# Mutating a nanobody against a stress responsive alpha/beta barrel protein

The nanobody covered a patch where helices meet strands on its target, a stress responsive alpha/beta barrel protein from Bacteroidia. This surface mixed aliphatic and aromatic side chains with positively charged ones. All structures and binding effects described here were predicted by computation, and none was measured in the laboratory.

Target sequence: MIKHIVLFKFKEDLPAAEKKSKSEKIKAELEGLINKVETLRKMEVGININPDEDYDLSLVSEFDNMEGLKAYAVHPDHVKAGAGIREILEKRACVDYEV

Starting nanobody: ELQLVESGGGLVQAGGSLTVSCAASGRTFSDYAMGWSRQAPGKERELVAGIFGLSVTYYADSVKGRFTISRDNAKNTLYLQMNSLKPEDTAMYYCAASKSFLDWLYGLFEDAYWGQGTQVTVSG

The predicted pose of the binder on its target:
Amino acid sequence: MIKHIVLFKFKEDLPAAEKKSKSEKIKAELEGLINKVETLRKMEVGININPDEDYDLSLVSEFDNMEGLKAYAVHPDHVKAGAGIREILEKRACVDYEV
Amino acid sequence: ELQLVESGGGLVQAGGSLTVSCAASGRTFSDYAMGWSRQAPGKERELVAGIFGLSVTYYADSVKGRFTISRDNAKNTLYLQMNSLKPEDTAMYYCAASKSFLDWLYGLFEDAYWGQGTQVTVSG
């Protein structure tokens, strides 16, 4: 079992109202991948509520193995969601670990 | 270590075609996600096209249908075929290689290898 955990930070110049609306859209799109990506076992997107912390979104997902994660990475529906995120993204951090 | 050298840039008239190439030196070329970015004067660098493996490709909306990315792992070479060129395609074109397809897809190149660039100028 592989956990794939991602933090996203949006560009600093994005207005707060746009950060909120984009966060909600991205959350719905990414969580909806559970119904489209066969290898995706769990997907949860969190929107940061703490103004003292720097990152805007978290993604917590699970796969059976690294092959399942690779299939997710290149999956057309994930690539489409990723393109939308890229437009407003400043930083991404990621850890993958076995449980 | 991976070194990347772009070539094939030049001056071309609007509506014309040009192929740019990126030669890689190193033993692990096939392990890398590869891509092209461009930077026009006074503008931020933008992703143009990317390829993971042999067939998973990405294109920016501004070039979709006109540009084709490909790679030849036997020759350690990445290509960008550019058709129907427009003056707004004028830029320095950079080849990039990343072990993380996800970082490349998200436009994050902190651990990427870059070439020196090749200038493409579209007149008219």

Residues are numbered sequentially along each chain, without an antibody numbering scheme. In the starting model, the binder's CDR3 made most of the interface. Its Y106 lay against target F8, G82, I85, L89 and R92 and hydrogen-bonded to H78, while its D103 formed a salt bridge with target R92. From CDR2, F52 and V56 rested on target V74.

Each mutant was built from and compared with the template, meaning the best design up to that point. All mutations were in the binder.

## W104F

W104F in CDR3 gave a predicted gain and became the template. Neither the tryptophan nor the smaller phenylalanine touched the target consistently, so the contacts did not explain the improvement.

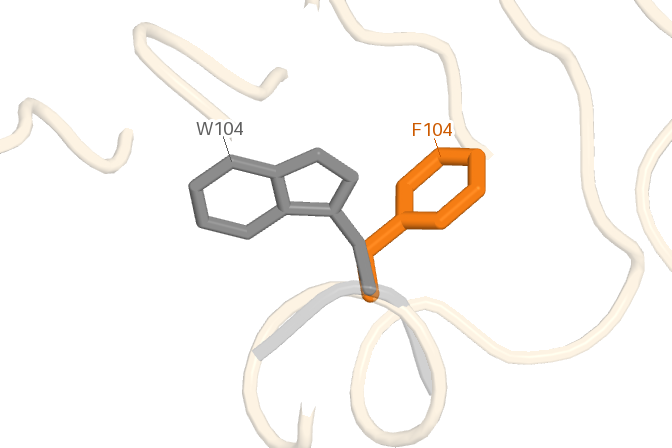
Close-up of W104F, with the old side chain in gray and the new in orange; target residues, blue in these close-ups, are too distant to appear. These views use one predicted model apiece and draw its polar contacts as dashes; the text follows the consensus of the predictions, so the two can differ.

## L54R

L54R in CDR2 was predicted to be about neutral, and the template was kept. Neither residue had a lasting target contact, which may be why a charge could replace a hydrophobic side chain with so little consequence.

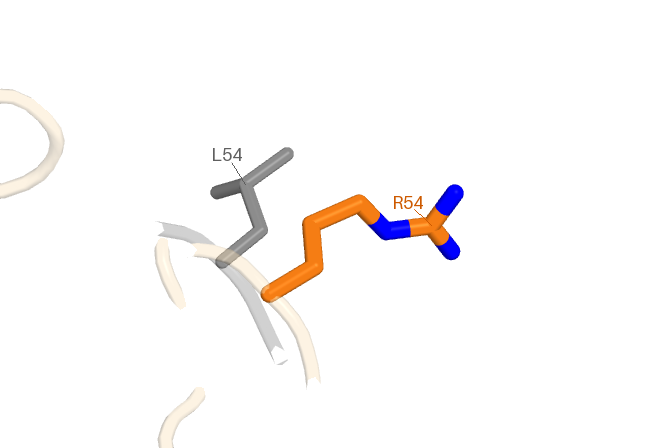
Close-up of L54R, with no target residue near enough to draw.

## L105Q+G107W

The predicted effect of L105Q+G107W in CDR3 was negative. In the template, the L105 backbone hydrogen-bonded to target R86, and G107 only grazed that arginine. The mutant could not be placed reliably on the target. Either the polar glutamine or a bulky ring in place of a flexible glycine could have disturbed the loop, but their effects were not separated.

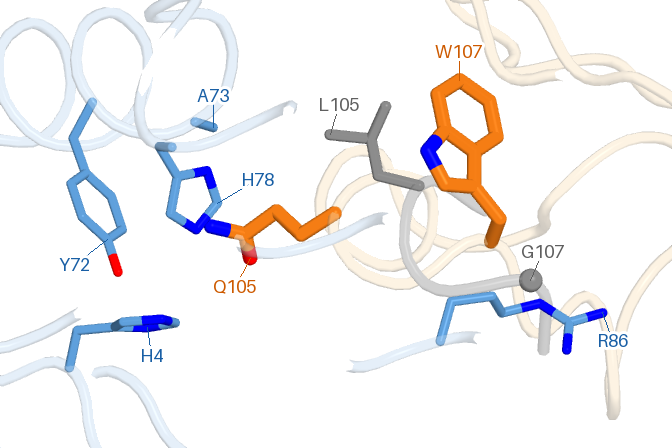
Close-up of L105Q+G107W with target H4, Y72, A73, H78 and R86.

## L102Q

A predicted loss followed L102Q in CDR3. Glutamine kept the leucine's contacts with target A73 and R92 and added a hydrogen bond to R92, while binder L105 picked up target V79. These additions were not enough, possibly because the new bond did not repay the cost of taking a polar amide out of water.

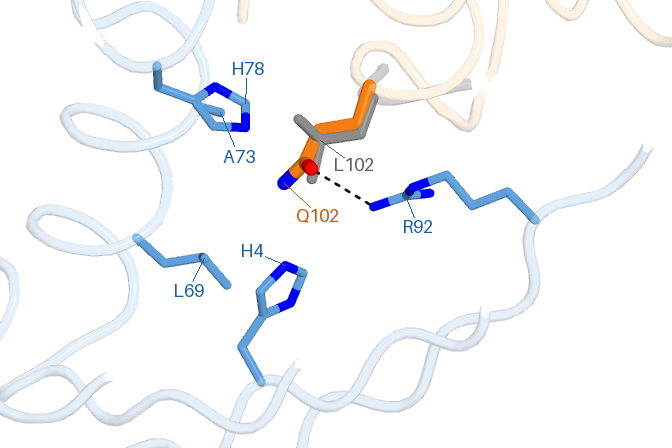
Close-up of L102Q with target H4, L69, A73, H78 and R92.

## L102F+F109Y

The CDR3 pair L102F+F109Y produced a predicted gain, and both mutations joined the template. Where leucine had met only target A73 and R92, phenylalanine also reached H4, L69, Y72 and H78, suggesting that a broad ring filled this partly aromatic pocket better.

Binder Y109 hydrogen-bonded to target R86, whereas F109, lacking the hydroxyl, had made no stable contact. Elsewhere, binder F52 gained target A73, and binder Y106 lost its packing against target H78 but kept the hydrogen bond. This mutant alone could not divide the credit between the mutations.

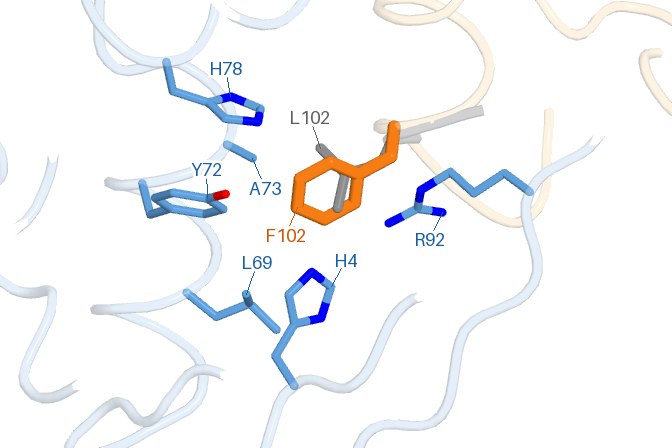
Close-up of L102F with target H4, L69, Y72, A73, H78 and R92.

## Y58R

Y58R in CDR2 brought a large predicted loss. Tyrosine had covered target V74 and V79. Arginine held only V79 and put a positive charge near target R86. Binder F52 also lost target A73, and binder V56 lost target K70. Charge repulsion and looser CDR2 packing probably both contributed.

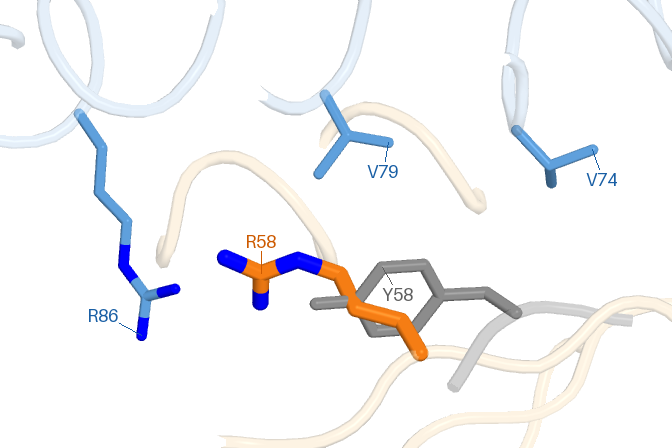
Close-up of Y58R with target V74, V79 and R86.

## L108P

For L108P in CDR3, the predicted effect was negative. Leucine had leaned on target L89 and R92, while proline made no persistent contact. A new contact between binder F101 and target A73 did not compensate. Proline likely lacked the reach of leucine and may also have constrained the loop.

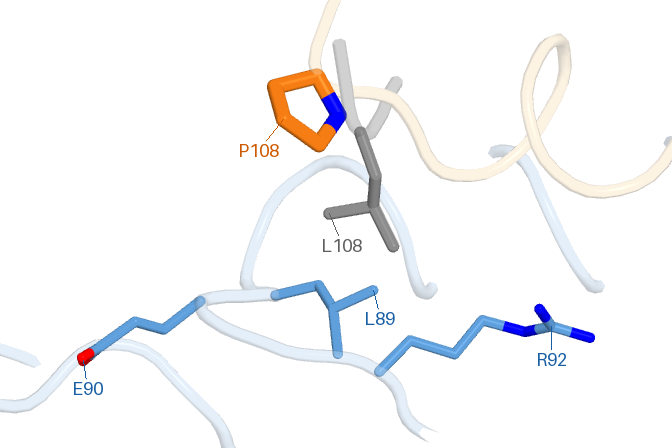
Close-up of L108P with target L89, E90 and R92.

## F102L

The CDR3 reversion F102L resulted in a predicted loss. Leucine retained target A73 and R92 but gave up H4, L69, Y72 and H78. Because binder Y109 stayed in place, this comparison isolated a benefit of F102, presumably from its fuller packing. Whether F109Y helped on its own remained open.

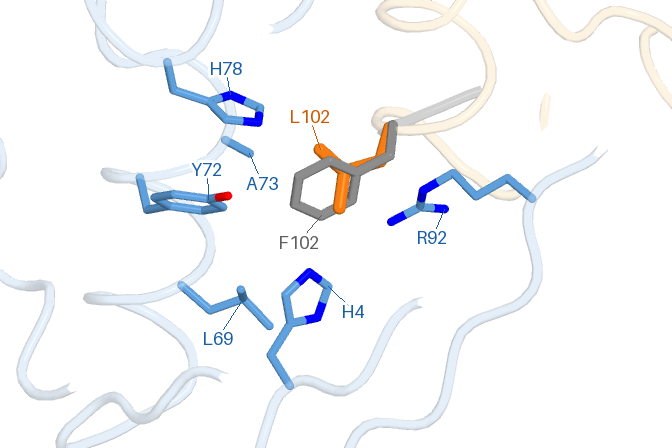
Close-up of F102L with target H4, L69, Y72, A73, H78 and R92.

## F52N+Y106P

Combining CDR2 and CDR3 mutations in F52N+Y106P had a strongly negative predicted effect. Binder F52 had rested against target K70 and A73, and binder Y106 had occupied the hydrophobic site around target F8, I85 and L89 while bonding to H78. With both rings gone, no dependable binding mode emerged, and the loss could not be assigned to either mutation.

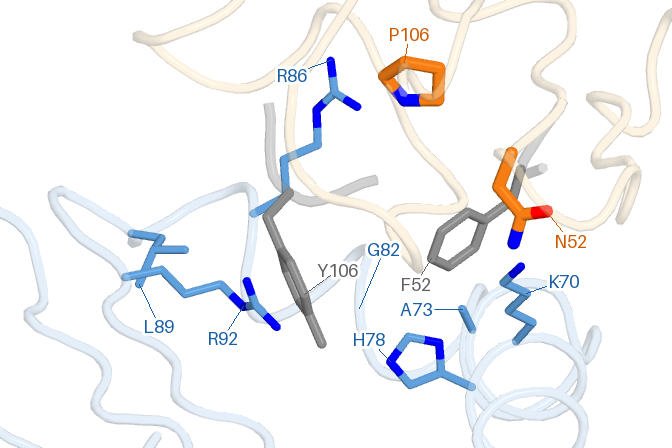
Close-up of F52N+Y106P, laid onto the template's pose, with target K70, A73, H78, G82, R86, L89 and R92.

## L105K

A large predicted loss came with L105K in CDR3. Leucine had touched target V79 and bonded through its backbone to R86, but the mutant's placement was uncertain. Lysine could in principle make the same backbone bond, so the likelier problem was a positive side chain beside a hydrophobic valine and an arginine.

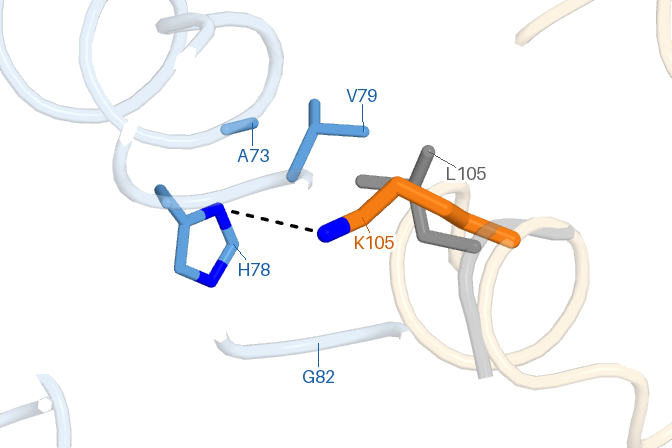
Close-up of L105K with target A73, H78, V79 and G82.

## L105D+Y106T

L105D+Y106T in CDR3 led to a large predicted loss, with no trustworthy model of the complex. Aspartate put a charge where leucine had met target V79, and threonine was probably too short to replace tyrosine's packing and its bond to target H78. Any attraction between aspartate and target R86 evidently failed to rescue the pair.

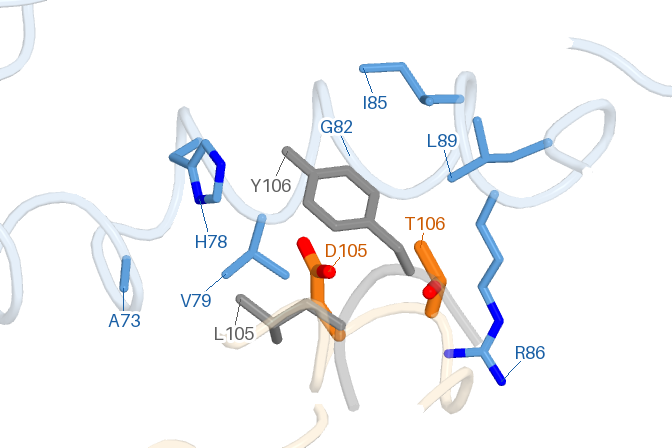
Close-up of L105D+Y106T, laid onto the template's pose, with target A73, H78, V79, G82, I85, R86 and L89.

## F102Y+Y106H

The predicted effect of F102Y+Y106H in CDR3 was strongly negative. The original rings had filled the sites around target L69 and Y72 and around target F8 and I85, respectively. Both replacements were aromatic but more polar, and the mutant had no well-defined position on the target. Aromatic character alone therefore seemed insufficient at one or both positions.

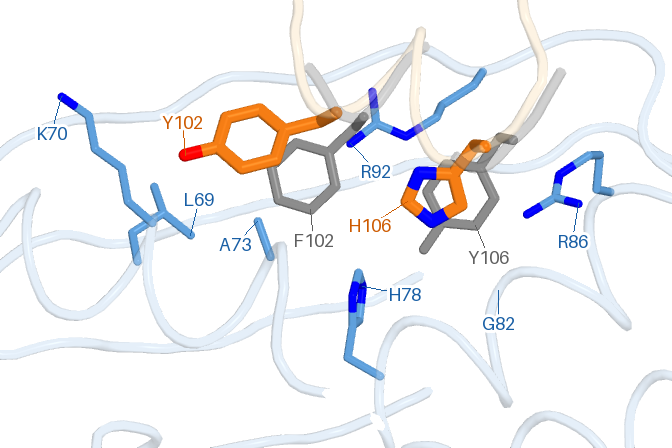
Close-up of F102Y+Y106H with target L69, K70, A73, H78, G82, R86 and R92.

## F101L+Y106E

With F101L+Y106E in CDR3, the predicted loss was large. Binder F101 had contacted target V74, and binder Y106 had sat among mostly nonpolar target residues. The mutant complex was too uncertain for its contacts to be read. Burying a glutamate would plausibly be costly, although F101L may have contributed too.

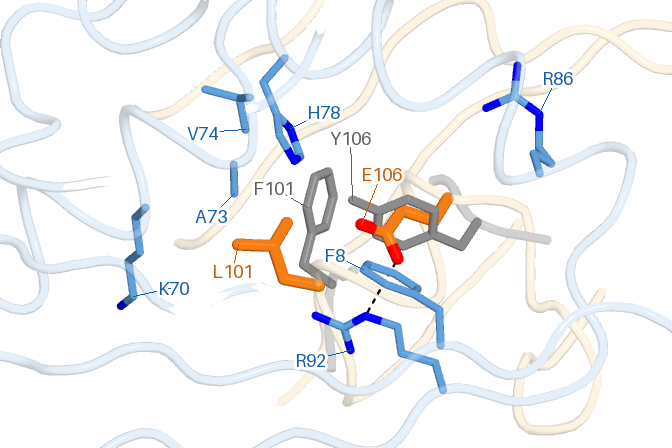
Close-up of F101L+Y106E with target F8, K70, A73, V74, H78, R86 and R92.

## S98L

S98L, near the start of CDR3, gave a large predicted gain and was carried into the template. Neither serine nor leucine engaged the target steadily, although binder F101 gained a contact with target A73. Leucine may have supported the loop's shape from within the nanobody, but direct contacts did not account for the size of the effect.

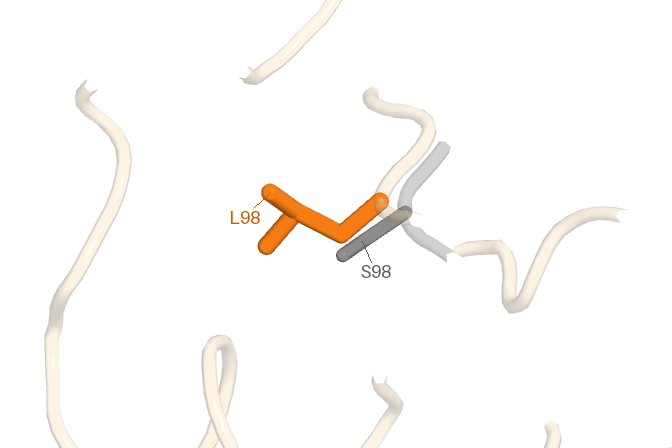
Close-up of S98L, with no target residue near enough to draw.

## F52N

On its own, F52N in CDR2 had a strongly negative predicted effect. Phenylalanine had lain against target K70 and A73, and the small polar replacement left no reliable bound arrangement. The ring probably supplied important nonpolar packing. This also meant that the earlier F52N+Y106P loss could not be read as evidence about Y106 alone.

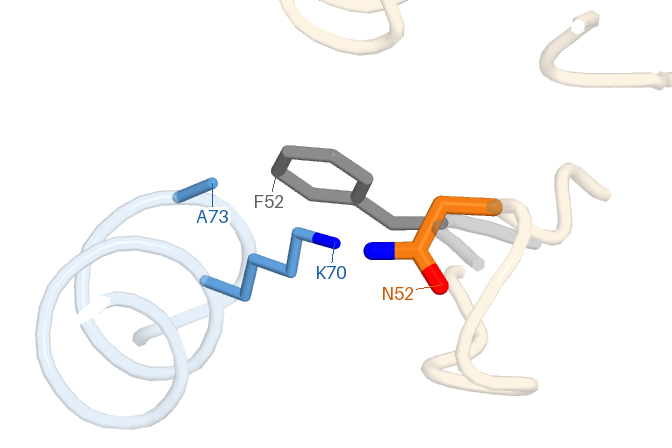
Close-up of F52N with target K70 and A73.

## Y58P

Y58P in CDR2 caused a large predicted loss. Proline still touched target V79, as tyrosine had, but binder F52 lost target A73 and binder V56 lost target K70 and V74. New contacts from binder S55 to target V74 and binder L105 to target V79 did not make up for this. Proline's restricted backbone may have shifted its CDR2 neighbours.

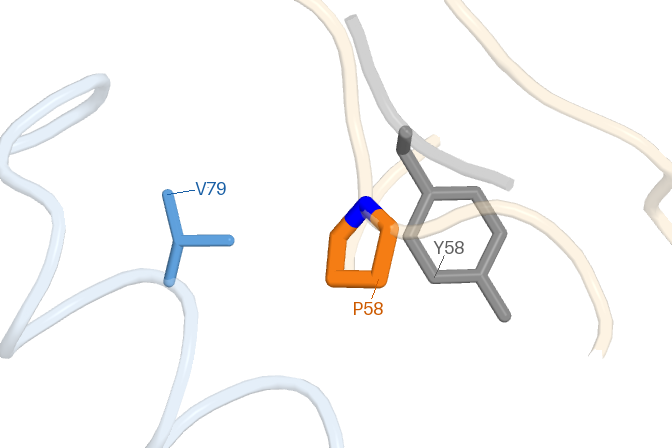
Close-up of Y58P with target V79, the template laid onto the mutant's pose.

## Y58W

The predicted effect of Y58W in CDR2 was negative. Tryptophan kept tyrosine's contact with target V79 and added V74, but binder Y106 lost target I85. The loss was milder than with arginine or proline, suggesting that an aromatic ring suited this position and that tyrosine's size fitted better.

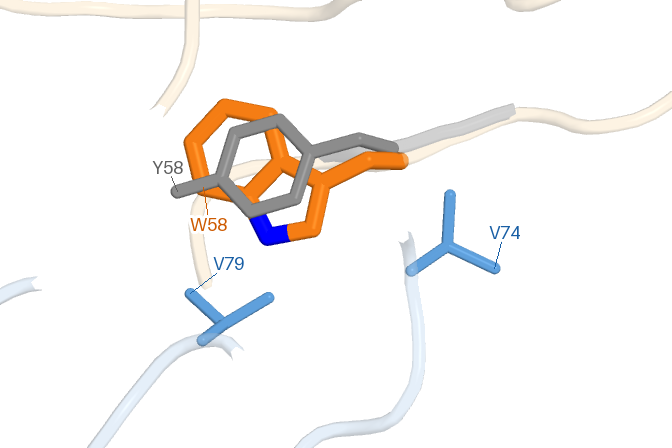
Close-up of Y58W with target V74 and V79.

## S98L+L102F+W104F+F109Y

The best design carried S98L+L102F+W104F+F109Y and showed a large predicted gain over the starting nanobody.

Final sequence: ELQLVESGGGLVQAGGSLTVSCAASGRTFSDYAMGWSRQAPGKERELVAGIFGLSVTYYADSVKGRFTISRDNAKNTLYLQMNSLKPEDTAMYYCAALKSFFDFLYGLYEDAYWGQGTQVTVSG

Its interface was modelled with confidence and included a hydrogen bond from binder S100 to target R92. The earlier bond from binder Y109 to target R86 was no longer among its steady contacts.

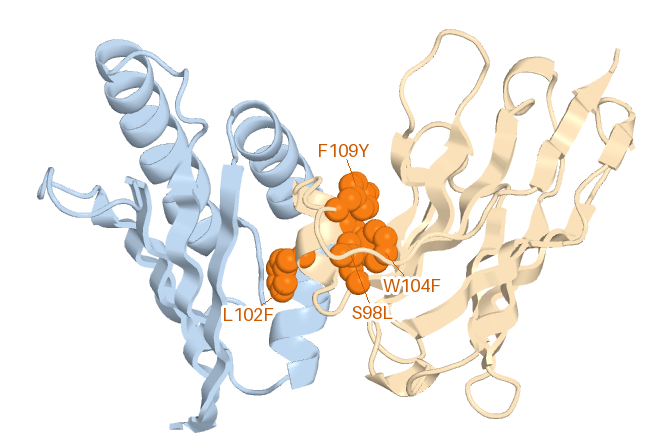
The whole final complex, with the target in pale blue, the binder in pale orange and the side chains that differ from the start as orange spheres.

## What this target wants from a binder

The predictions favored a largely hydrophobic CDR3 spanning the target's helices and strands. At binder position 102, phenylalanine did better than leucine, and leucine better than glutamine. Binder Y106 combined packing around target F8, I85 and L89 with a hydrogen bond to H78. Every mutant that replaced it had a large predicted loss, though it was never changed alone. Leucine was preferred at binder 105, near target V79 and R86, and at binder 108, against target L89 and R92. Binder S100 and D103 gave target R92 polar partners, but neither was varied.

In CDR2, the predictions favored F52 and Y58, which together with V56 covered target K70, A73, V74 and V79. Away from direct contact, they favored binder L98 and F104, so loop residues that do not touch the target also deserve attention.

They disfavored polar replacements for the hydrophobic contact residues, positive charge near target R86, proline at binder 58 or 108, and the bulkier tryptophan at binder 58.